The target was a phage head closure protein from Paraburkholderia, possibly a single domain of it, and the binder was a 115-residue nanobody.

Target sequence: MRIGDFNQRATLQAPDDGREEGGQPSTQWVDVAKGVPCNVLANTGRAQIAAGADVSIVQASVRVRWRTDVTAGMRLVSGGATFSIKAVLPDFAKRNFVDLVCEVID

Starting nanobody: EVQLVESGGGLVQAGESLRLSCAASGSIASFPVVGWYRQPPGKQREGVAAIYGEVGTKYAESVKGRFAISKANAKNTVYLQMNSLRPEDTAVYYCKVYVGGRWYWGQGTQVTVSS

Predicted complex (target, then binder):
């Protein structure tokens, strides 16, 4: 892994269906890690047909340093963009990085 | 998939302490969120305390200063130390974790605080 490949920073968030005091339901995002070094490797738009409807999906591959606490359903926030994590592809052989297959959300 | 088993509940008097334990079948070091929730009688389930990855812990306002969440990664166990218990802390307490895109819940353990 080259030094400098991780030239961006993102906040890693998990969905929190937990309750504030008073029992009111809310879907909120909570920070799990801040300042996560990352690199957006690709940003590819594609059209996808699902169940009789066309859906445009913008994908990005986001690389982070090796970690084991990232799962599908989490998201990365960097700059003005939000990356919804759909799949986690760890570098099991060398444990240098984890590639995250993401949908871009604005 | 992930199984969670709570223990340590019971009947105590106001002002006393309890420690709850939650044993997990998976490696809790890899869980982005671990926490405790409770359901008081006749009320909706509410968050009590949680550990969020690297950023730390969060507590419900009603338990700050009295409850402490911790985890022992080597034992795959999450703890809730409950001090200065009050009757309004009476509830079923649930361990809850986020991993693999899902939330997993334990079976719950009853805590009853008598005045």
């Amino acid at each position: 892994m080259r030094i400098g490949d991780f030239n961006q920073r993102a906040t890693l968030q998990a969905p929190d269906d937990g309750r504030e005091e008073g029992g009111q339901p809310s879907t909120q995002w909570v920070d799990v890690a801040k300042g996560v070094p990352c690199n957006v490797l690709a940003n590819t738009g594609r059209a996808q047909i699902a169940a009789g409807a066309d859906v445009s999906i913008v994908q990005a591959s986001v690389r982070v340093r090796w970690r084991t606490d990232v799962t599908a359903g989490m998201r990365l926030v960097s700059g003005g963009a939000t990356f919804s994590i759909k799949a986690v592809l760890p570098d099991f052989a060398k444990r240098n990085f984890v590639d995250l297959v993401c949908e871009v959300i604005d | 998939e992930v199984q969670l088993v709570e223990s340590g509940g019971g009947l105590v008097q106001a002002g006393e302490s309890l420690r709850l334990s939650c044993a997990a079948s998976g490696s809790i070091a890899s869980f982005p969120v671990v926490g405790w929730y409770r359901q008081p009688p006749g009320k909706q389930r509410e968050g009590v305390a949680a550990i969020y990855g690297e950023v730390g812990t969060k507590y419900a306002e009603s338990v700050k200063g009295r409850f402490a969440i911790s985890k022992a990664n080597a034992k795959n166990t999450v703890y809730l130390q409950m001090n200065s218990l009050r009757p309004e802390d009476t509830a079923v307490y649930y361990c809850k974790v986020y991993v693999g895109g899902r939330w997993y819940w334990g079976q719950g353990t009853q805590v009853t605080v008598s005045s």

Residues were numbered sequentially along each chain, not by an antibody scheme. All structures and effects described here came from computational predictions assessed at the interface, not from measurements.

The starting design engaged the target through all three CDRs. In CDR1, Ser30 hydrogen-bonded to target Thr68, and Pro32 rested on target Val32 and Met74. In CDR2, Tyr52 lay against target Val30, while Glu54 and Val55 made backbone hydrogen bonds with target Val32. In CDR3, Lys96, Tyr98 and Trp103 met the target stretch from Ala14 to Asp17. Each step was compared with the template, the best design up to that point.

## Step 1: W103N

W103N in CDR3 was predicted to be harmful. Trp103 had covered target Pro15, Asp16 and Asp17, and the variant could not be placed reliably. Asparagine probably offered too little surface to replace an aromatic ring against the proline.

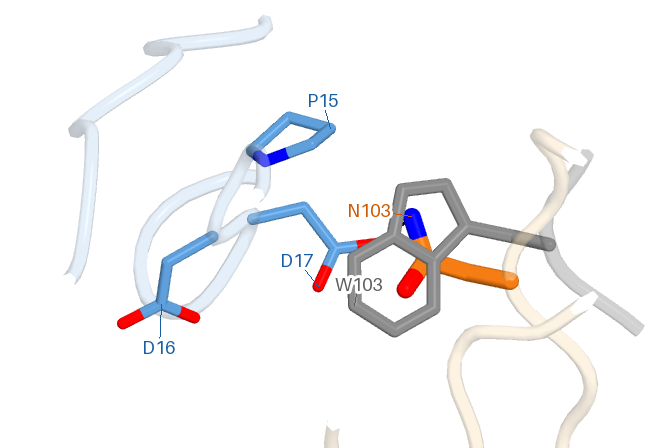
W103N beside target Pro15, Asp16 and Asp17, with the old side chain in gray, the new one in orange and target residues in blue. The close-ups each come from a single predicted structure, whose polar contacts are dashed; the text goes by what most predictions agree on, which may be fewer bonds.

## Step 2: K96H and V99G

K96H with V99G, both in CDR3, was expected to hurt. Lys96 had formed a salt bridge with target Asp17, whereas Val99 only grazed target Thr71. No dependable binding mode emerged. The shorter, mostly neutral histidine may have forfeited the charge pairing, although glycine could also have loosened the loop.

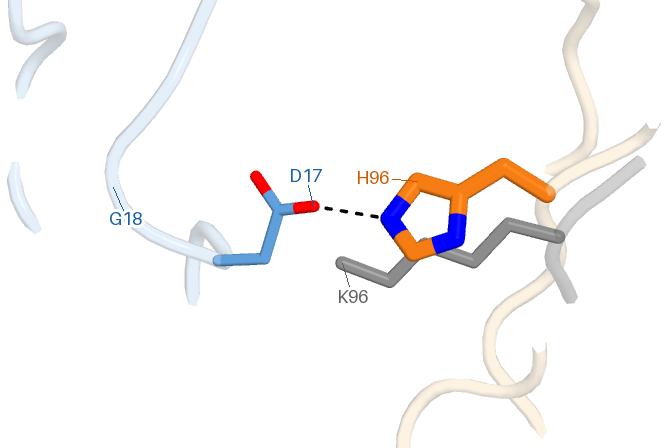
K96H near target Asp17 and Gly18.

## Step 3: S30A and G100I

The predicted effect of S30A with G100I was strongly negative. Alanine removed the hydroxyl that CDR1 had offered target Thr68, and isoleucine added a branched side chain where CDR3 skimmed target Thr71 and Ala72. The variant's placement was uncertain, and neither mutation could be blamed individually.

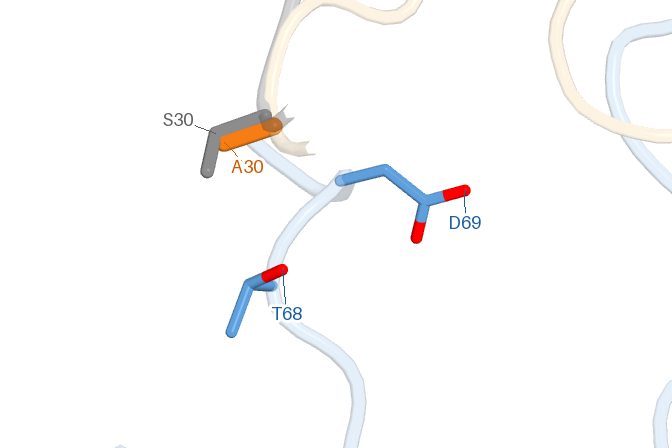
S30A near target Thr68 and Asp69.

## Step 4: Y98H and W103Y

Y98H with W103Y was expected to give a much weaker binder. Tyr98 had packed against target Ala14 and Pro15 and hydrogen-bonded to the Ala72 backbone, with the binder's Trp103 also on Pro15. No reliable complex was obtained, perhaps because both CDR3 rings shrank at once.

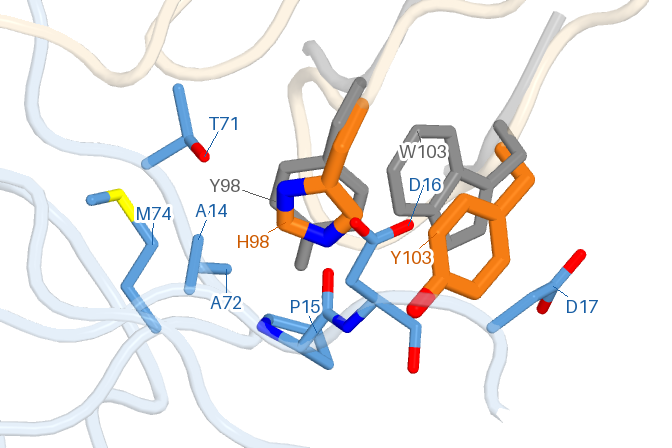
Y98H and W103Y around target Ala14 to Asp17, Ala72 and Met74.

## Step 5: S30V and P32V

S30V with P32V in CDR1 was predicted to be helpful, and the variant became the template. Position 30 exchanged its hydrogen bond with target Thr68 for packing against Asp69. Position 32 stayed on target Val32 and traded Met74 for Asp69, while the binder's Tyr98 picked up Met74. Improved nonpolar packing may have outweighed the lost hydrogen bonds, including that between the backbones of binder Val55 and target Val32.

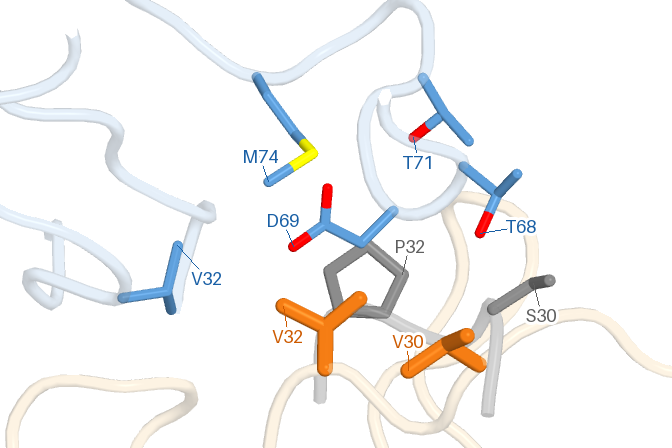
S30V and P32V near target Val32, Thr68, Asp69 and Met74.

## Step 6: Y98W and G100Y

Y98W with G100Y was expected to hurt considerably. Tyr98 had fitted against target Ala14, Pro15 and Met74, and Gly100 had brushed target Thr71. The model found no convincing arrangement, possibly because the added bulk crowded CDR3 off this surface.

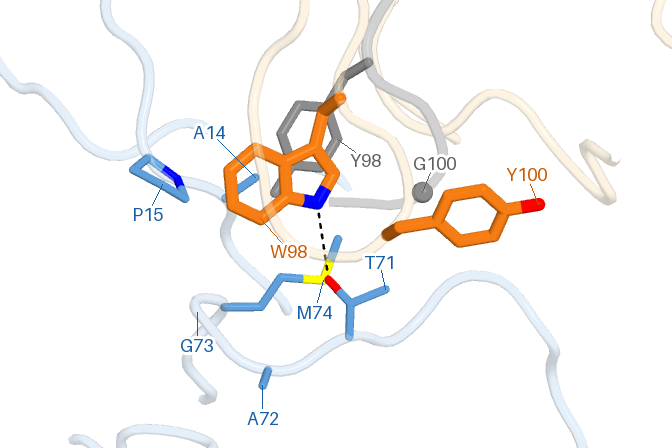
Y98W and G100Y near target Ala14, Pro15, Thr71 and Met74.

## Step 7: V33L and Y98F

V33L with Y98F was predicted to be very harmful. The binder's Val33 had lightly touched target Val30 and Val32, and Tyr98 had sat on target Ala14, Pro15 and Met74. Both substitutions were conservative, yet the complex became uncertain. The contacts did not explain so large an effect.

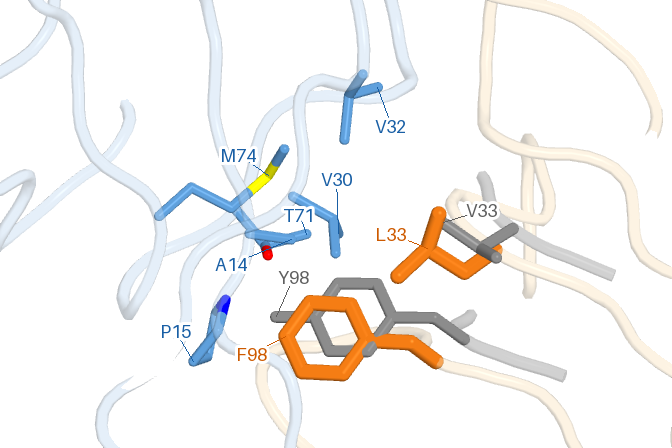
V33L and Y98F near target Ala14, Pro15, Val30, Val32 and Met74.

## Step 8: V55Y and G100Q

For V55Y with G100Q, the predicted effect was strongly negative. Val55 in CDR2 had lain along target Asp31 to Lys34, while Gly100 hardly reached target Thr71. The variant lacked a reliable placement. Tyrosine may have been too large for the close approach to the target strand, but the glutamine could also have contributed.

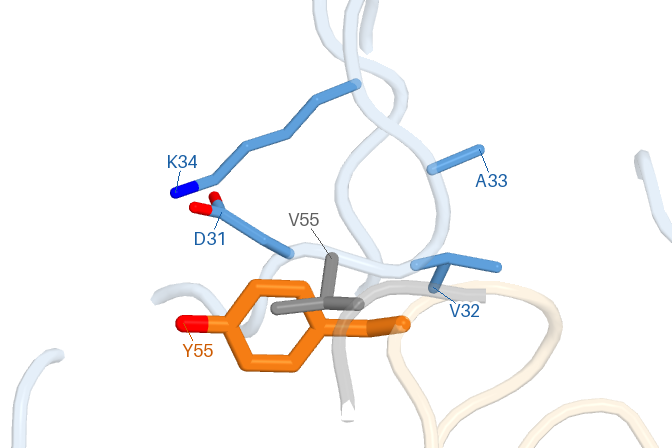
V55Y beside target Asp31 to Lys34.

## Step 9: E54Y

E54Y was expected to yield a far weaker binder. Glu54 had bonded backbone to backbone with target Val32, packed on Ala33 and formed a salt bridge with Arg67, despite the nearby like charge of Asp69. With tyrosine, no trustworthy complex formed, suggesting that the salt bridge was worth more than relief from that repulsion.

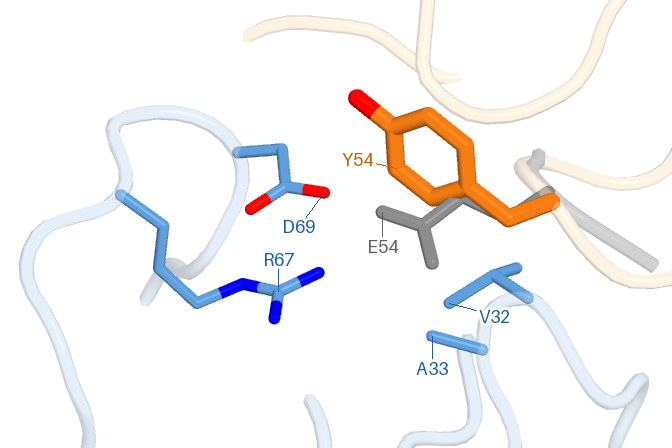
E54Y near target Val32, Ala33, Arg67 and Asp69.

## Step 10: V30A and Y52E

V30A with Y52E was predicted to be harmful. At binder position 30, alanine lost valine's packing on target Asp69 and made no stable contact. Glu52 still lay against target Val30, but a charged side chain probably suited this nonpolar partner less well than an aromatic ring.

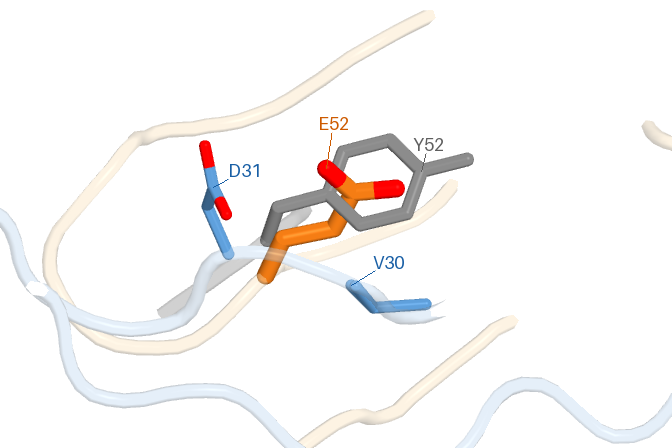
Y52E near target Val30 and Asp31.

## Step 11: E54Y and V55A

E54Y with V55A was expected to hurt badly. The pair removed the charge facing target Arg67 and trimmed the side chain lying along target Asp31 to Lys34, leaving the binding mode unresolved. E54Y alone had already had a large predicted cost, so this step revealed little about the alanine.

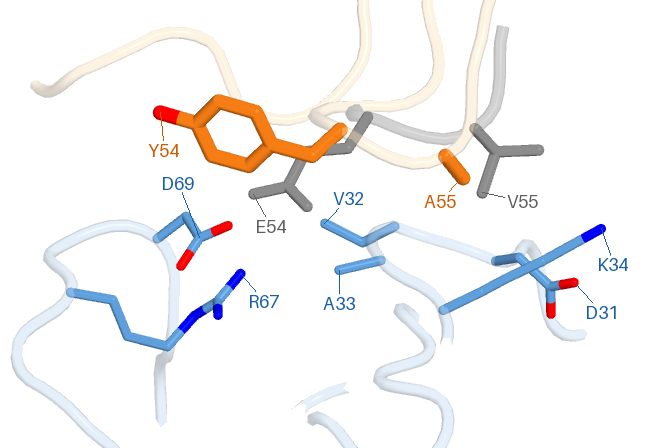
E54Y and V55A near target Asp31 to Lys34, Arg67 and Asp69.

## Step 12: V33D

V33D in CDR1 had a large negative predicted effect. The valine had only skimmed target Val30 and Val32, yet the variant could not be positioned with confidence. Burying a carboxylate beside these nonpolar residues was probably costly.

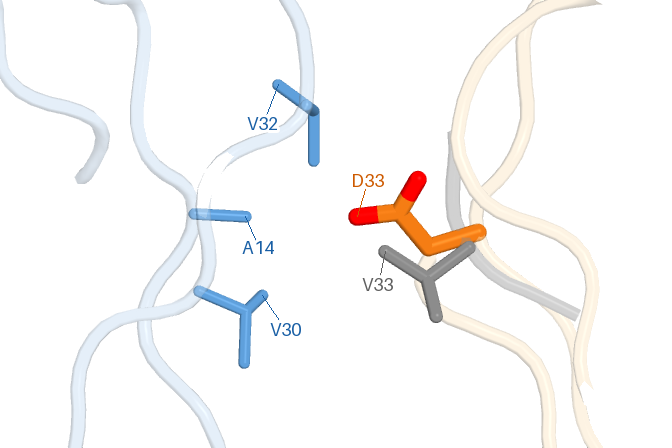
V33D laid onto the template's pose, near target Ala14, Val30 and Val32.

## Step 13: E54P and Y98D

E54P with Y98D was predicted to be highly harmful. Proline lacked both the charge that had paired with target Arg67 and a backbone NH for strand pairing. Aspartate put a charge where tyrosine had covered target Ala14, Pro15 and Met74. Either could have accounted for the absence of a credible complex.

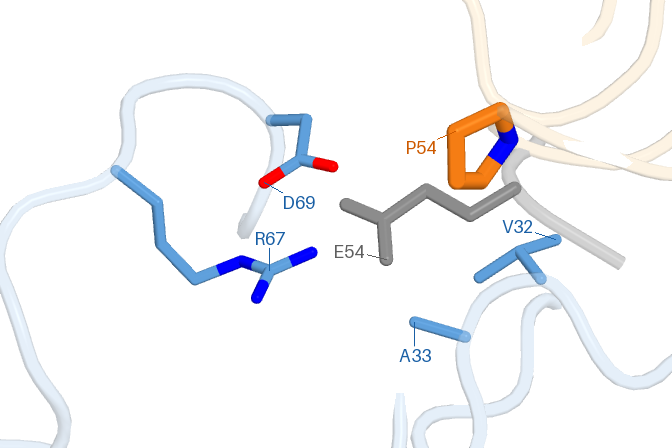
E54P laid onto the template's pose, near target Val32, Ala33, Arg67 and Asp69.

## Step 14: F31M and W103Y

F31M with W103Y was expected to give a stronger binder, and both mutations were carried forward. Position 31 in CDR1 made no lasting target contact before or after. Tyr103 kept the hydrogen bond that Trp103 made to the target Pro15 backbone in the template, and packing shifted from Asp16 and Asp17 to Pro15 and Asp16. The smaller ring may have fitted better, although an indirect effect of Met31 could not be excluded. This pointed to Y98H, or the combination, as the problem in step 4.

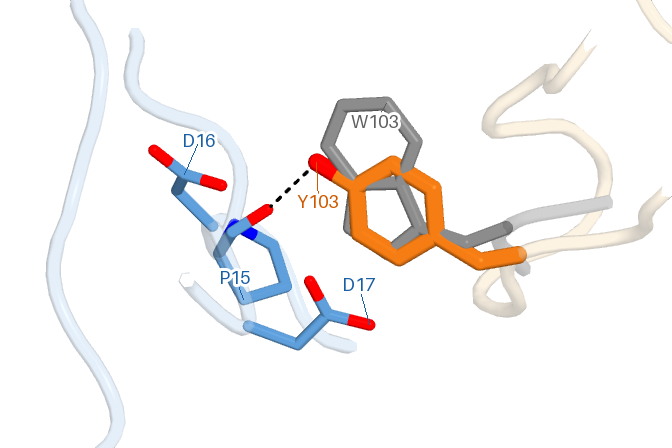
W103Y beside target Pro15, Asp16 and Asp17.

## Step 15: Y52G and Y98N

Y52G with Y98N was expected to hurt severely. The binder lost one ring from target Val30 and another from target Ala14, Pro15 and Met74. No reliable placement remained, plausibly because so much nonpolar packing had been removed.

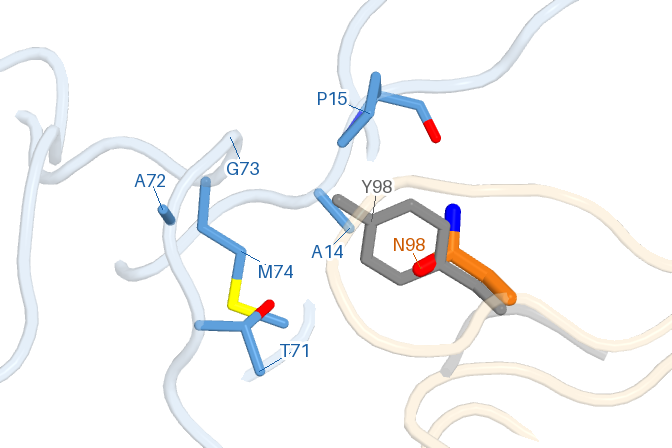
Y98N laid onto the template's pose, near target Ala14, Pro15 and Met74.

## Step 16: V30S and Y52L

The predicted effect of V30S with Y52L was negative. The binder's Val30 had packed on target Thr68 and Asp69, and serine regained the Thr68 hydrogen bond while staying against Asp69. However, Leu52 left target Val30 and merely grazed Asp31 and Val32, and binder Val55 lost contact with target Ala33. The restored hydrogen bond apparently did not offset the looser CDR2 packing.

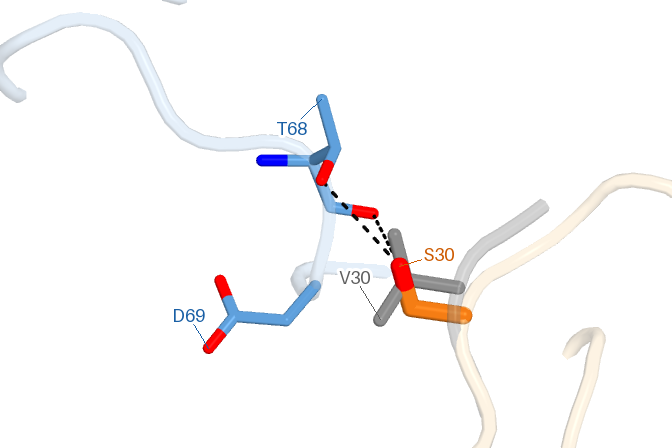
V30S near target Thr68 and Asp69.

## Step 17: G53M and G101Q

G53M with G101Q was expected to produce a much weaker binder. Gly53 in CDR2 had just touched target Val32, and Gly101 in CDR3 had skirted target Thr71 and Ala72. The resulting complex was ill-defined. Long side chains may have lacked room or disturbed loop shapes that depended on glycine.

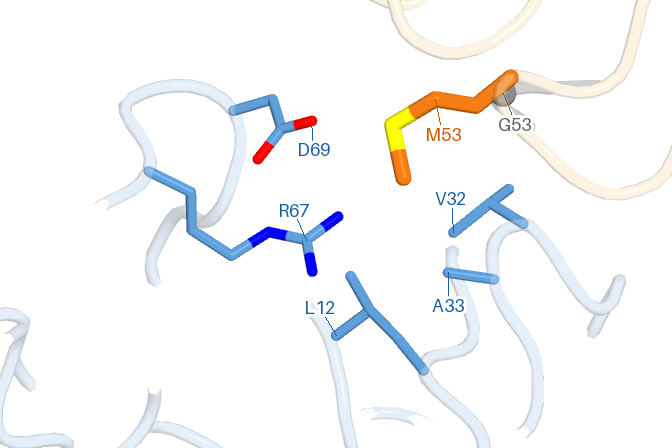
G53M near target Leu12, Val32, Ala33, Arg67 and Asp69.

## Step 18: V33I

V33I was predicted to be helpful and was adopted into the template. Valine had made only glancing contact with target Ala14, Val30 and Val32, whereas isoleucine packed against Val32. The binder's Lys96 also gained packing on target Asp17. The extra carbon probably filled a small nonpolar gap while preserving the β-branching that leucine lacked in step 7.

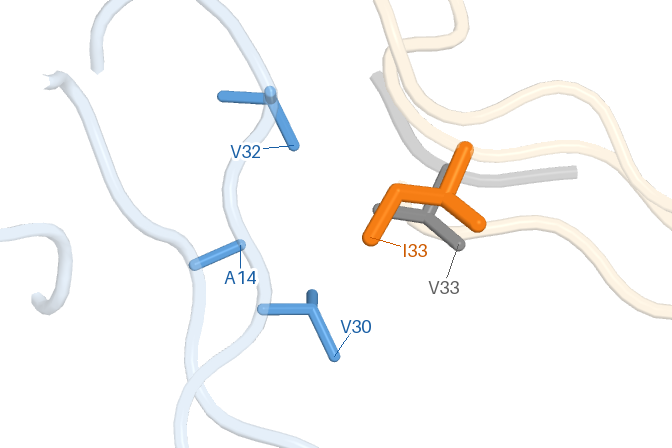
V33I near target Ala14, Val30 and Val32.

## Step 19: G53E

G53E was predicted to be very harmful. Like glycine, glutamate hardly touched target Val32. The backbone of binder Gly101 gained a hydrogen bond to target Thr71, but Val55 lost its packing on target Ala33. These small shifts did not explain the size of the effect, though CDR2 may have needed glycine's flexibility.

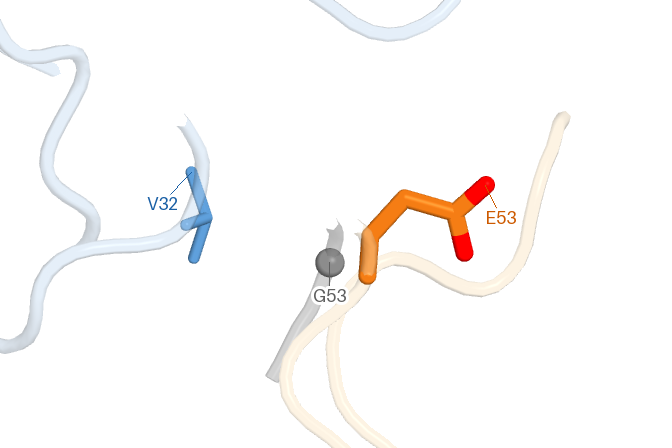
G53E near target Val32.

## The resulting design

The best design came from step 18 and carried S30V, F31M, P32V, V33I and W103Y. It was expected to be a much stronger binder than the starting nanobody, although its modelled interface was only moderately confident.

Final nanobody: EVQLVESGGGLVQAGESLRLSCAASGSIAVMVIVGWYRQPPGKQREGVAAIYGEVGTKYAESVKGRFAISKANAKNTVYLQMNSLRPEDTAVYYCKVYVGGRYYWGQGTQVTVSS

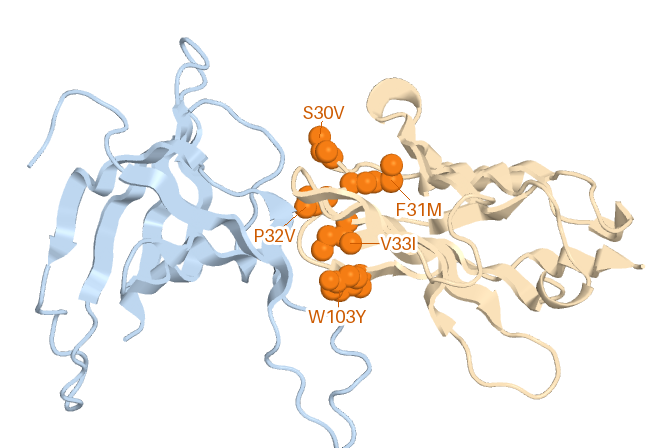
The whole final complex, with the target in pale blue, the binder in pale orange and side chains that differ from the start as orange spheres.

The predictions favored compact nonpolar side chains in CDR1: valines at binder positions 30 and 32 against target Asp69, the latter also on target Val32 and Met74, and isoleucine at 33 against target Val32. In CDR2, they favored Tyr52 on target Val30, Gly53 left without a side chain, Glu54 paired with target Arg67 and the Val32 backbone, and Val55 along target Asp31 to Lys34. In CDR3, they favored Lys96 opposite target Asp17, Tyr98 over target Ala14, Pro15 and Met74, and an aromatic residue at 103 able to hydrogen-bond to the target Pro15 backbone.

Single mutations argued against an acid at binder position 33 or 53, tyrosine at 54 and asparagine at 103. Every variant that replaced Tyr52, Val55, Lys96 or Tyr98, or enlarged Gly100 or Gly101, was also predicted to be weaker, but each carried a second mutation, so the case for preserving those residues was less direct.